The starting design is an antibody Fv directed at a PaaI family thioesterase from Novosphingopyxis, possibly a single domain of that protein. It has no reliably modelled position on the target. All structures here, and all verdicts on whether binding rises, falls or holds, come from computation rather than measurement.

Target sequence: MTRTIADNPWFDHRPDPDNPGWMTWNAKDNSRFNGFLGPVSIRGDDAEDAGWVRMTPEHKHSNFGDNVHGGTILGFIDVCLFAGSYALGIDLGGRAVTVELSTQFVGAAKVGVALDCRLESVRETGRLLFLRGMLMQRPTKDADYANVASFTAILRKGLPRT

Starting design: VH: QVQLVQSGAEVRKPGASVKVSCKASGDNFLSYGISWVRQAPGQGLEWMGSIMTLSGKTAYAQKFQGRVTITADESTSTAYMELSSLRSEDTAIYYCARQFIFRRPADSWGKGTLVTVSS VL: DIQMTQSPSTLSASIGDRVTITCRASEGIDDHLAWYQQKPGKAPKLLIYKADLLESGAPSRFSGSGSGTDFTLTISSLQPDDFATYYCQQLKVLPLTFGGGTKLEIK

Backbone model:
Amino acid sequence: MTRTIADNPWFDHRPDPDNPGWMTWNAKDNSRFNGFLGPVSIRGDDAEDAGWVRMTPEHKHSNFGDNVHGGTILGFIDVCLFAGSYALGIDLGGRAVTVELSTQFVGAAKVGVALDCRLESVRETGRLLFLRGMLMQRPTKDADYANVASFTAILRKGLPRT
Amino acid sequence: QVQLVQSGAEVRKPGASVKVSCKASGDNFLSYGISWVRQAPGQGLEWMGSIMTLSGKTAYAQKFQGRVTITADESTSTAYMELSSLRSEDTAIYYCARQFIFRRPADSWGKGTLVTVSS
Amino acid sequence: DIQMTQSPSTLSASIGDRVTITCRASEGIDDHLAWYQQKPGKAPKLLIYKADLLESGAPSRFSGSGSGTDFTLTISSLQPDDFATYYCQQLKVLPLTFGGGTKLEIK
């Protein structure tokens, strides 16, 4: 397999009717962790040089206070590192892995409101990808975003696919 | 792997228009942009413009602004470049290429379409 | 527009030589530079992206370096298959301008 970001055999990637201007990013094998998060969508942003990732938390993602559980936040961030890199046009190769993730929880996230990740590439080398991002929510598209979490991360890129 | 199949060679007279097609063979056509790059005989590569296929947003080199129109059709996974008011200087090979976003390079190229403009 | 100046325009070298081709941007482009190889009658082929990252499938004898305004493409040991024209392209600011090309001829 030659390098091609658009030919991902593991994810369903088509225009998202529930989020105009976004593409789906749903694992074809829905029996694993990605299936627990539910529908995920991605969008590239050339103007900001950013990759965006979205999920909408459900009750199963909540804590006892009815906000989104911190474990859900961390799990979603880990998915965003990969999905957001795809939205940025970055070829992670086969079997890329998370090496480091550092997260600061800065605000509560609400169930039933889209949870958005803005991801930036800080540095790309032959084997490593340095990322940073912010999780945010807004109740309507016209509202200002409220911050939920900030993070930095390092991925080890996989080998070129053959 | 994306393969980009371009339409065949064209001959036109000065003042006419030409429309070159670029069909992507693969899924996820809307996940990446298509760029158009031309090369006059014995000359270098010249970026003409690009389209982000999902949004339909285009960008054009100033030299071609007003003469070039780049479009995309999701139903056929095909991008088009139309160049109007042709001049003899427009004789060139016209390439389409996959460009995921502007800051990422063109990583798959069509074979090119020769457009000859002669009286 | 950012102007991309390549030098030399033509380069002759022998098989086994170390070859260096340069590209200069008229203003800073950080590491947003790609190198392409084009053989006669063929479409360009991506070799290097982000100034120094080798594209999958490109031979390891190719390497890129530089940042800001000054960039180089190096072939560590020239092979017969390397006869081609090489282009740089900046990818920081629209329009996405190319260099004028360097034609590499094998003695």

H: and L: mark the binder's heavy and light chains, and unprefixed residues belong to the target. Numbering runs sequentially along each chain. Each candidate is built on, and compared with, the best design so far, called the parent sequence.

## Candidate 1

Problem: If the binder carried H:p.Asn28Ser and H:p.Arg104Leu, would its predicted binding get stronger?

Solution: No, it would weaken. The swaps shorten a polar side chain in CDR-H1 and remove a positive charge from CDR-H3. Neither design docks convincingly, so contacts cannot explain the decline.

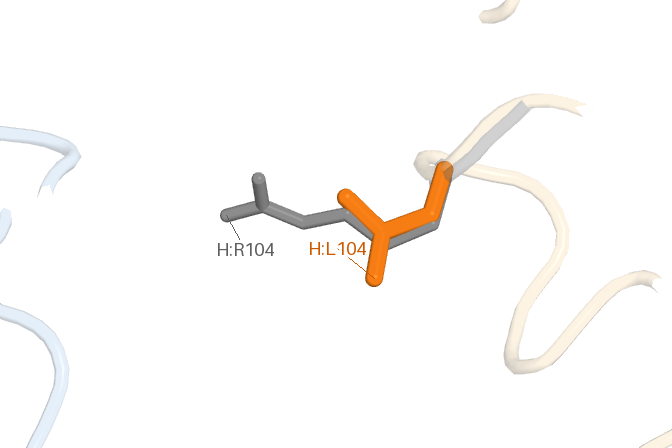
H:p.Arg104Leu, with the old binder overlaid on the new pose, has the old side chain in gray and the new in orange, while target residues, otherwise blue, are too distant to draw. Only one of the repeated predictions is pictured each time, with dashes for its possible hydrogen bonds; the discussion ignores those that don't recur across predictions.

## Candidate 2

Problem: What is the predicted binding outcome of H:p.Leu30Phe with H:p.Phe100Leu?

Solution: No meaningful shift. CDR-H1 gains an aromatic ring and CDR-H3 loses one, both positions staying hydrophobic. The pose remains uncertain, and the parent sequence stands.

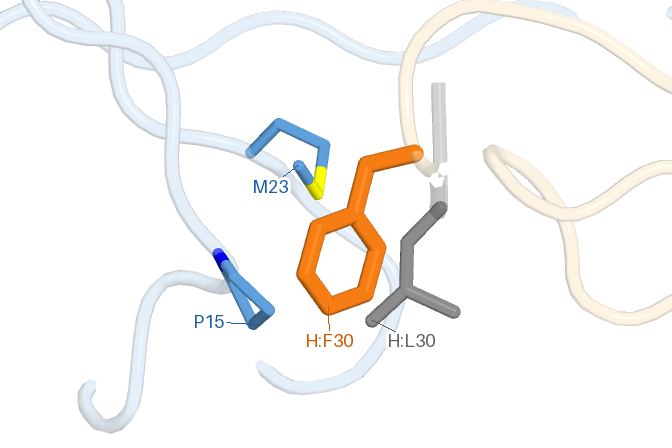
H:p.Leu30Phe is shown with target Pro15 and Met23.

## Candidate 3

Problem: Would you expect H:p.Met52Lys and L:p.Ser56Asn to help this binder engage the target?

Solution: Yes, they should help, and both are carried forward. A credible pose emerges, in which H:Lys52 of CDR-H2 forms a salt bridge with Asp46 and L:Asn56 of CDR-L2 rests against Pro160. Methionine cannot pair with an acid this way, so the new charge may help anchor the binder, although the swaps share the credit.

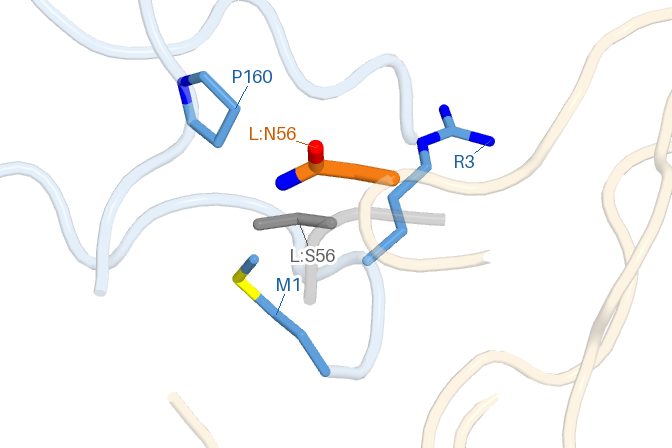
L:p.Ser56Asn is shown with target Met1, Arg3 and Pro160.

## Candidate 4

Problem: Is the combination of H:p.Ser31Ala, H:p.Ser55Thr and H:p.Phe102Trp harmful or helpful?

Solution: Very helpful, by prediction, and all three enter the parent sequence. In CDR-H1, H:Ala31 grazes His13 and Met23 as serine did, and exchanges Tyr86 for Ala6. In CDR-H2, H:Thr55 just reaches Gly21, where serine had no lasting partner. In CDR-H3, H:Trp102 keeps phenylalanine's packing and backbone hydrogen bond with Asp46.

Elsewhere, H:Arg104 settles against Gly89 and hydrogen-bonds to its backbone, while L:Tyr49 lets go of Glu124. These modest changes do not clearly explain so large a gain.

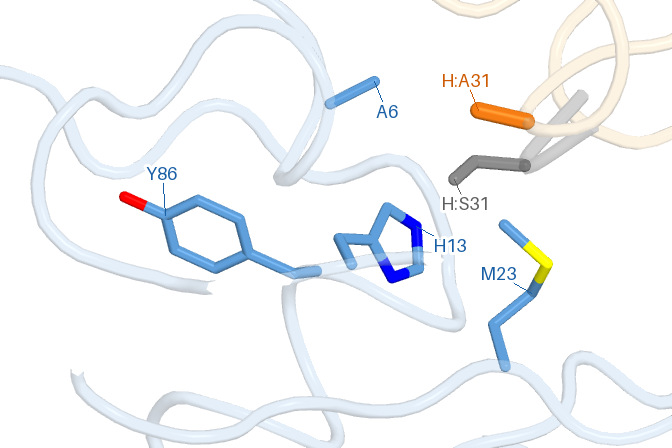
H:p.Ser31Ala is shown with target Ala6, His13, Met23 and Tyr86.

## Candidate 5

Problem: Gain, loss or no change from H:p.Ala31Val and H:p.Leu54Thr?

Solution: A large predicted loss. H:Leu54 in CDR-H2 covers Pro15, Gly21 and Met23, whereas the shorter, more polar threonine reaches only Met23. H:Val31 loses alanine's light contacts, H:Asn28 moves its hydrogen bond from the backbone of His13 to that of Ala6, and H:Arg104 loses its bond to Gly89. Poorer coverage of the nonpolar patch and a displaced CDR-H1 may both contribute.

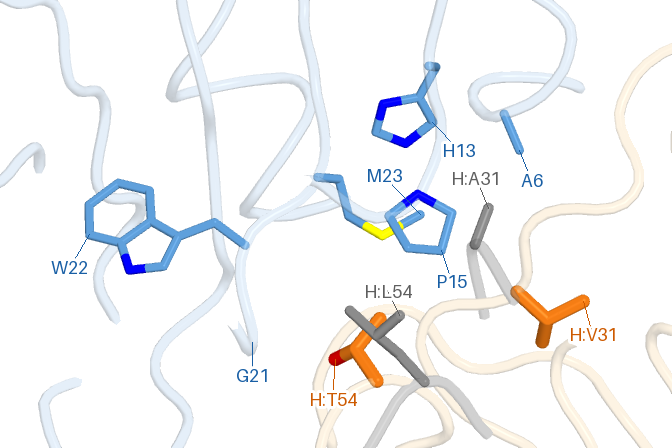
H:p.Leu54Thr and H:p.Ala31Val are shown with target Ala6, His13, Pro15, Gly21, Trp22 and Met23.

## Candidate 6

Problem: With H:p.Phe100Leu and H:p.Arg103Thr in CDR-H3, would modelled binding get stronger?

Solution: Yes, it would, and both swaps are kept. H:Phe100 lay against Thr4, while leucine fits against Ile5 and Gly89. H:Thr103 gives up arginine's salt bridge with Asp49 and hydrogen bond to the Asp46 backbone, but hydrogen-bonds to Asp49 and still packs there.

H:Ala31 now sits against Ala6, and H:Ile101 against Gly44. H:Arg104 loses its Gly89 hydrogen bond but escapes the like charge of Arg3. Smaller side chains may let the loop seat better, outweighing the lost salt bridge.

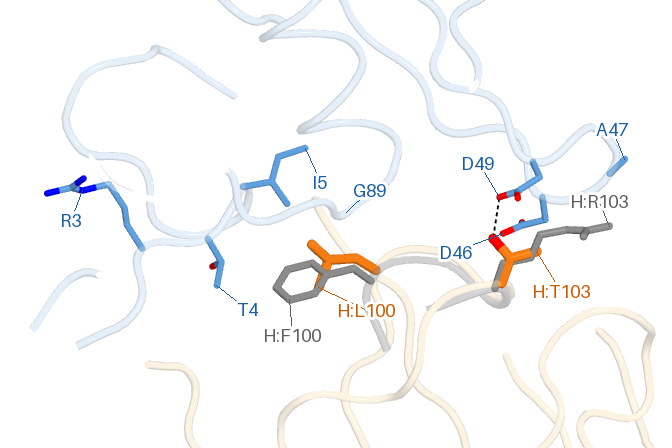
H:p.Phe100Leu and H:p.Arg103Thr are shown with target Arg3, Thr4, Ile5, Asp46, Ala47, Asp49 and Gly89.

## Candidate 7

Problem: What do H:p.Thr103His and H:p.Asp107Thr do to predicted binding?

Solution: They reduce it. Histidine still lies against Asp49 but hydrogen-bonds to the Asp46 backbone instead, as arginine did. H:Thr107 loses aspartate's faint touch on Thr4. The packing of H:Ala31 on Ala6, H:Leu100 on Ile5 and H:Ile101 on Gly44 also disappears. Those contacts arrived with the previous candidate, suggesting that a compact residue suits H:103.

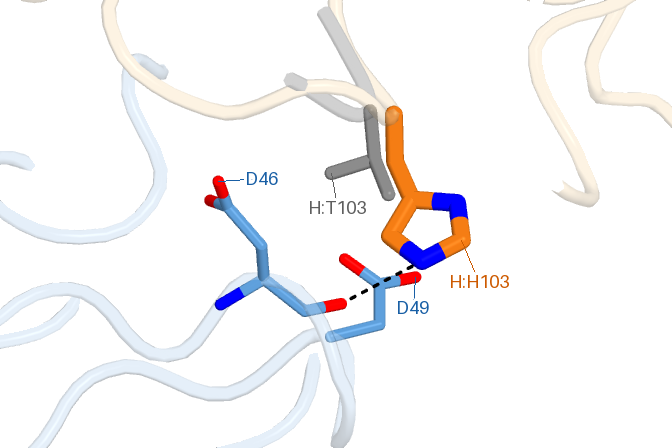
H:p.Thr103His is shown with target Asp46 and Asp49.

## Candidate 8

Problem: Would you expect H:p.Leu30Ala, H:p.Pro105Arg and L:p.Asp31Asn to aid engagement?

Solution: No, they should hinder it severely, and the pose becomes unreliable. In the parent sequence, H:Leu30 leans on Pro15, L:Asp31 of CDR-L1 brushes Arg123, and H:Pro105 has no consistent target contact. Proline restricts the backbone, however, so replacing it could unsettle CDR-H3. This candidate alone cannot separate the three effects.

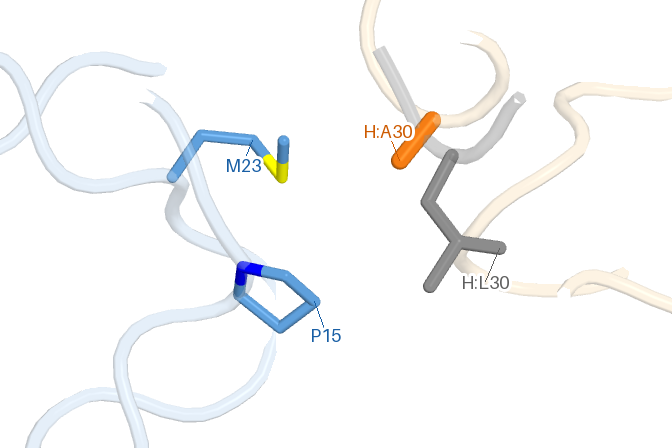
H:p.Leu30Ala, overlaid on the earlier design's pose, is shown with target Pro15 and Met23.

## Candidate 9

Problem: Are H:p.Asn28Phe and H:p.Leu54Ala together harmful or helpful?

Solution: Very harmful, by prediction. Phenylalanine lies against His13 but cannot make asparagine's hydrogen bond to its backbone. H:Ala54, like threonine earlier, keeps only Met23. H:Thr55 closes on Gly21 and L:Tyr49 bonds to Glu124, but H:Ala31 and H:Tyr32 come off Ala6. Both shortened versions of H:54 accompany large losses, hinting that leucine's reach matters.

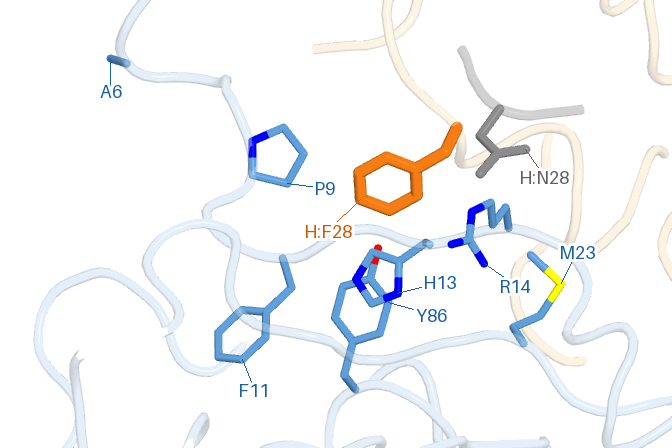
H:p.Asn28Phe is shown with target Ala6, Pro9, Phe11, His13, Arg14, Met23 and Tyr86.

## Candidate 10

Problem: Gain, loss or no change from L:p.Asp31Asn and L:p.Asn56Ser?

Solution: A predicted loss. The neutral L:Asn31 drifts from Arg123, and the shorter L:Ser56 only skims Pro160. L:Lys50 gains a salt bridge with Asp49, yet H:Ala31 and H:Tyr32 lose their packing on Ala6. Light-chain contacts may therefore influence how the heavy chain sits.

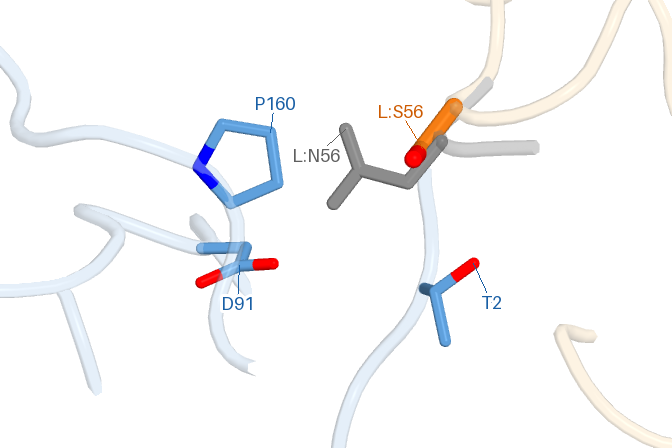
L:p.Asn56Ser is shown with target Thr2, Asp91 and Pro160.

## Candidate 11

Problem: If the binder carried H:p.Asn28Asp, H:p.Ala31Gln and H:p.Ile101Tyr, would predicted binding get stronger?

Solution: No, it would weaken sharply, with no dependable pose. The parent sequence uses these positions to bond to the His13 backbone, pack against Ala6, and fit among Gly44, Asp46 and Leu88, respectively. Aspartate lacks asparagine's side-chain hydrogen-bond donor, and glutamine and tyrosine may be too bulky. Any of these could be responsible.

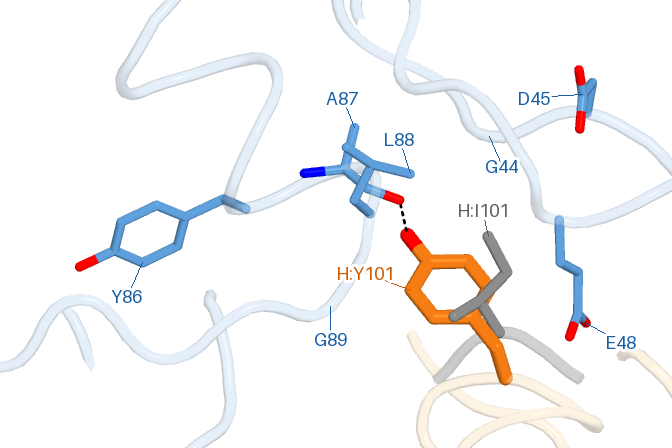
H:p.Ile101Tyr is shown with target Gly44, Asp45, Glu48, Tyr86, Ala87, Leu88 and Gly89.

## Candidate 12

Problem: What is the predicted outcome of H:p.Pro105Arg with L:p.Asn56Ser?

Solution: A large reduction, and the binder finds no clear placement. L:Asn56 had packed against Pro160, but candidate 10 carried the same serine and retained a pose. Suspicion falls on H:p.Pro105Arg, shared with candidate 8, perhaps through lost loop rigidity or added charge.

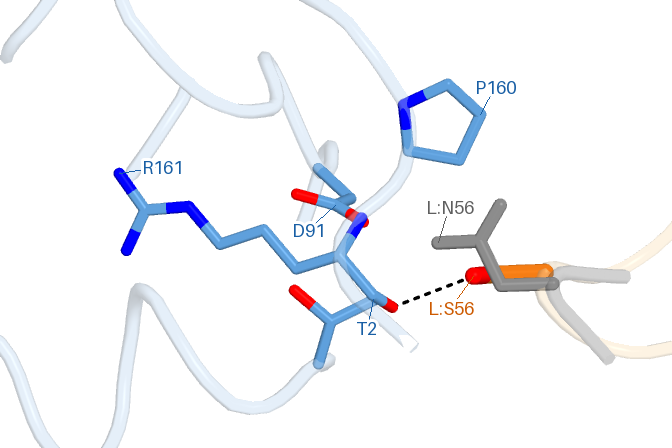
L:p.Asn56Ser is shown with target Thr2, Asp91, Pro160 and Arg161.

## Candidate 13

Problem: Would you expect H:p.Leu30Asn, L:p.Leu53Arg and L:p.Asn56Ser to help engagement?

Solution: No, they should hinder it greatly, leaving the pose unresolved. The swaps alter the binder's contacts with Pro15, with Glu124 and Thr125, and with Pro160, respectively. Arginine at L:53 might pair with Glu124, but Arg123 and Lys157 are nearby and could repel it. Replacing both leucines with polar residues plausibly costs packing too.

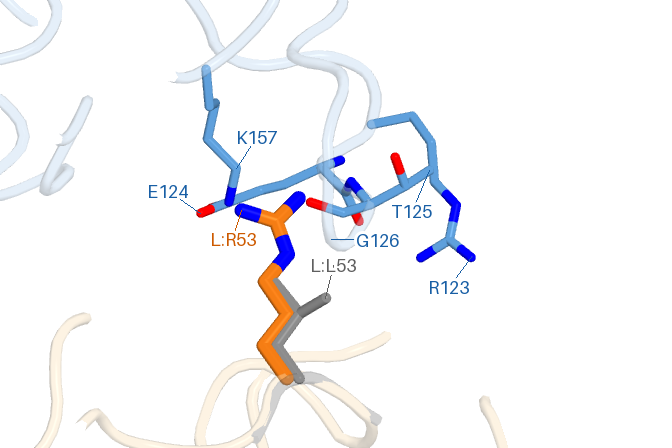
L:p.Leu53Arg, overlaid on the earlier design's pose, is shown with target Arg123, Glu124, Thr125, Gly126 and Lys157.

## Candidate 14

Problem: Is the combination of H:p.Asp27Tyr, H:p.Asn28Trp and H:p.Asp107Glu harmful or helpful?

Solution: Very harmful in the model, which yields no trustworthy pose. H:Asp27 packs against Ala6 but lies near the like-charged Asp7, so removing its charge could bring relief. However, adjacent large rings may crowd CDR-H1, and asparagine's bond to His13 is sacrificed. The effect of lengthening H:Asp107, which only grazes Thr4, is unclear.

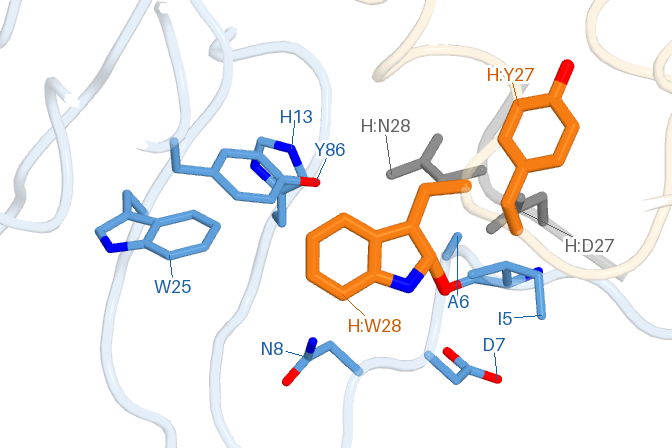
H:p.Asn28Trp and H:p.Asp27Tyr are shown with target Ile5, Ala6, Asp7, Asn8, His13, Trp25 and Tyr86.

## Candidate 15

Problem: Gain, loss or no change from H:p.Asn28Tyr, H:p.Thr55Asp and H:p.Arg98Asn?

Solution: A large predicted loss, again without a settled pose. Another ring replaces the asparagine that bonds to His13, a charge appears where H:Thr55 brushed Gly21, and asparagine may be too short to reach Thr4 as H:Arg98 does. Every replacement of H:Asn28 so far accompanies a decline, though always alongside other swaps.

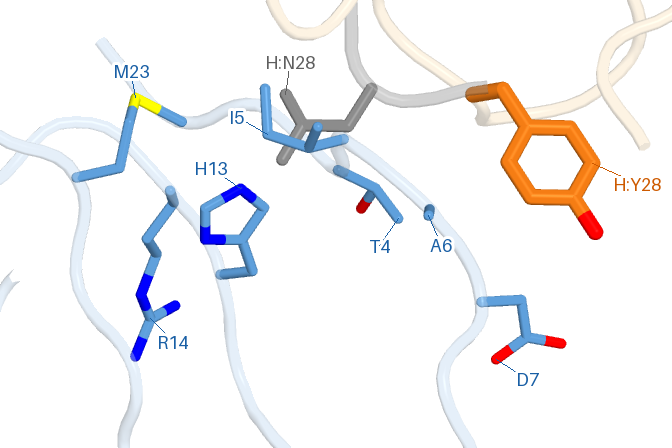
H:p.Asn28Tyr is shown with target Thr4, Ile5, Ala6, Asp7, His13, Arg14 and Met23.

## Candidate 16

Problem: With H:p.Leu30Ala and L:p.Asp31Asn, would modelled binding get stronger?

Solution: No, it would weaken. H:Ala30 still meets Pro15 and adds Met23, while H:Asn28 gains packing on His13 and a hydrogen bond to Arg14. L:Asn31 again loses Arg123. The added contacts do not explain the decline, which may reflect less buried hydrophobic surface or the missing charge.

Candidate 8 differs from this one only by H:p.Pro105Arg, which ties its lost pose to that swap.

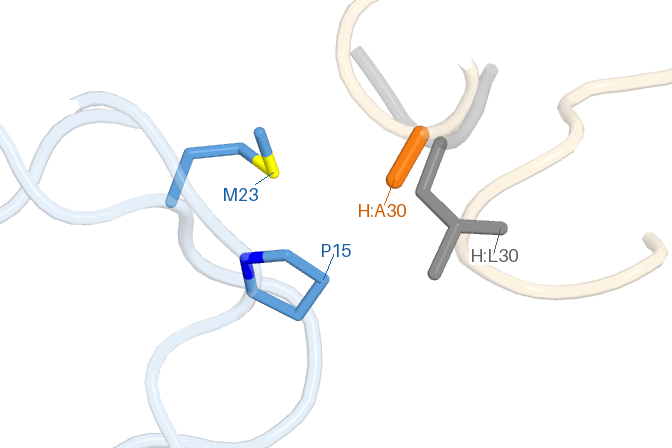
H:p.Leu30Ala is shown with target Pro15 and Met23.

## The best design and what the target favors

Candidate 6 is the best overall, with far better predicted binding than the start and a moderately confident interface. It carries H:p.Ser31Ala, H:p.Met52Lys, H:p.Ser55Thr, H:p.Phe100Leu, H:p.Phe102Trp, H:p.Arg103Thr and L:p.Ser56Asn.

Final design: VH: QVQLVQSGAEVRKPGASVKVSCKASGDNFLAYGISWVRQAPGQGLEWMGSIKTLTGKTAYAQKFQGRVTITADESTSTAYMELSSLRSEDTAIYYCARQLIWTRPADSWGKGTLVTVSS VL: DIQMTQSPSTLSASIGDRVTITCRASEGIDDHLAWYQQKPGKAPKLLIYKADLLENGAPSRFSGSGSGTDFTLTISSLQPDDFATYYCQQLKVLPLTFGGGTKLEIK

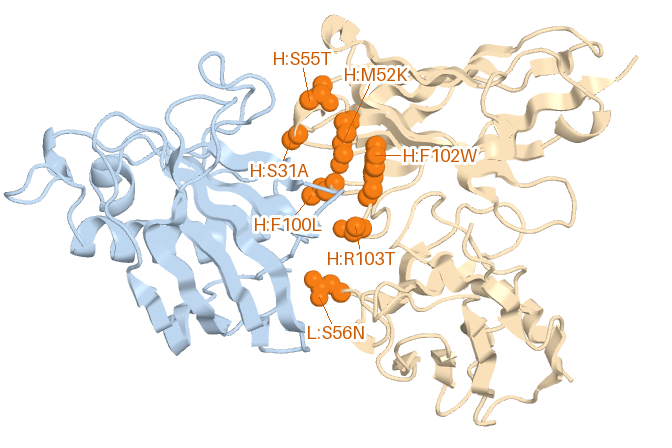
The final complex has the target in pale blue, the binder in pale orange and side chains that differ from the start as orange spheres.

Around the acidic Asp46 and Asp49, the predictions favor a positive H:Lys52, an aromatic H:Trp102 and a compact hydrogen-bonding H:Thr103. Aliphatic H:Leu100 and H:Ile101 pack beside them, against Ile5, Gly44, Leu88 and Gly89, with H:Pro105 probably shaping the loop.

On the target's N-terminal loops, they favor a small H:Ala31 beside H:Tyr32 at Ala6, the amide of H:Asn28 at the His13 backbone, and leucines at H:30 and H:54 over the Pro15 and Met23 patch. Elsewhere, H:Arg104 pairs with Glu124 and L:Asp52 with Arg123, while L:Leu53 packs against Glu124 and Thr125, and L:Asn56 against Pro160.

The predictions disfavor arginine at H:105 most clearly. Bulk at H:28, H:31, H:101 or H:103, shortened or polar replacements for the interface leucines, and loss of the charge at L:31 also look unfavorable, although those swaps were only ever judged in combination.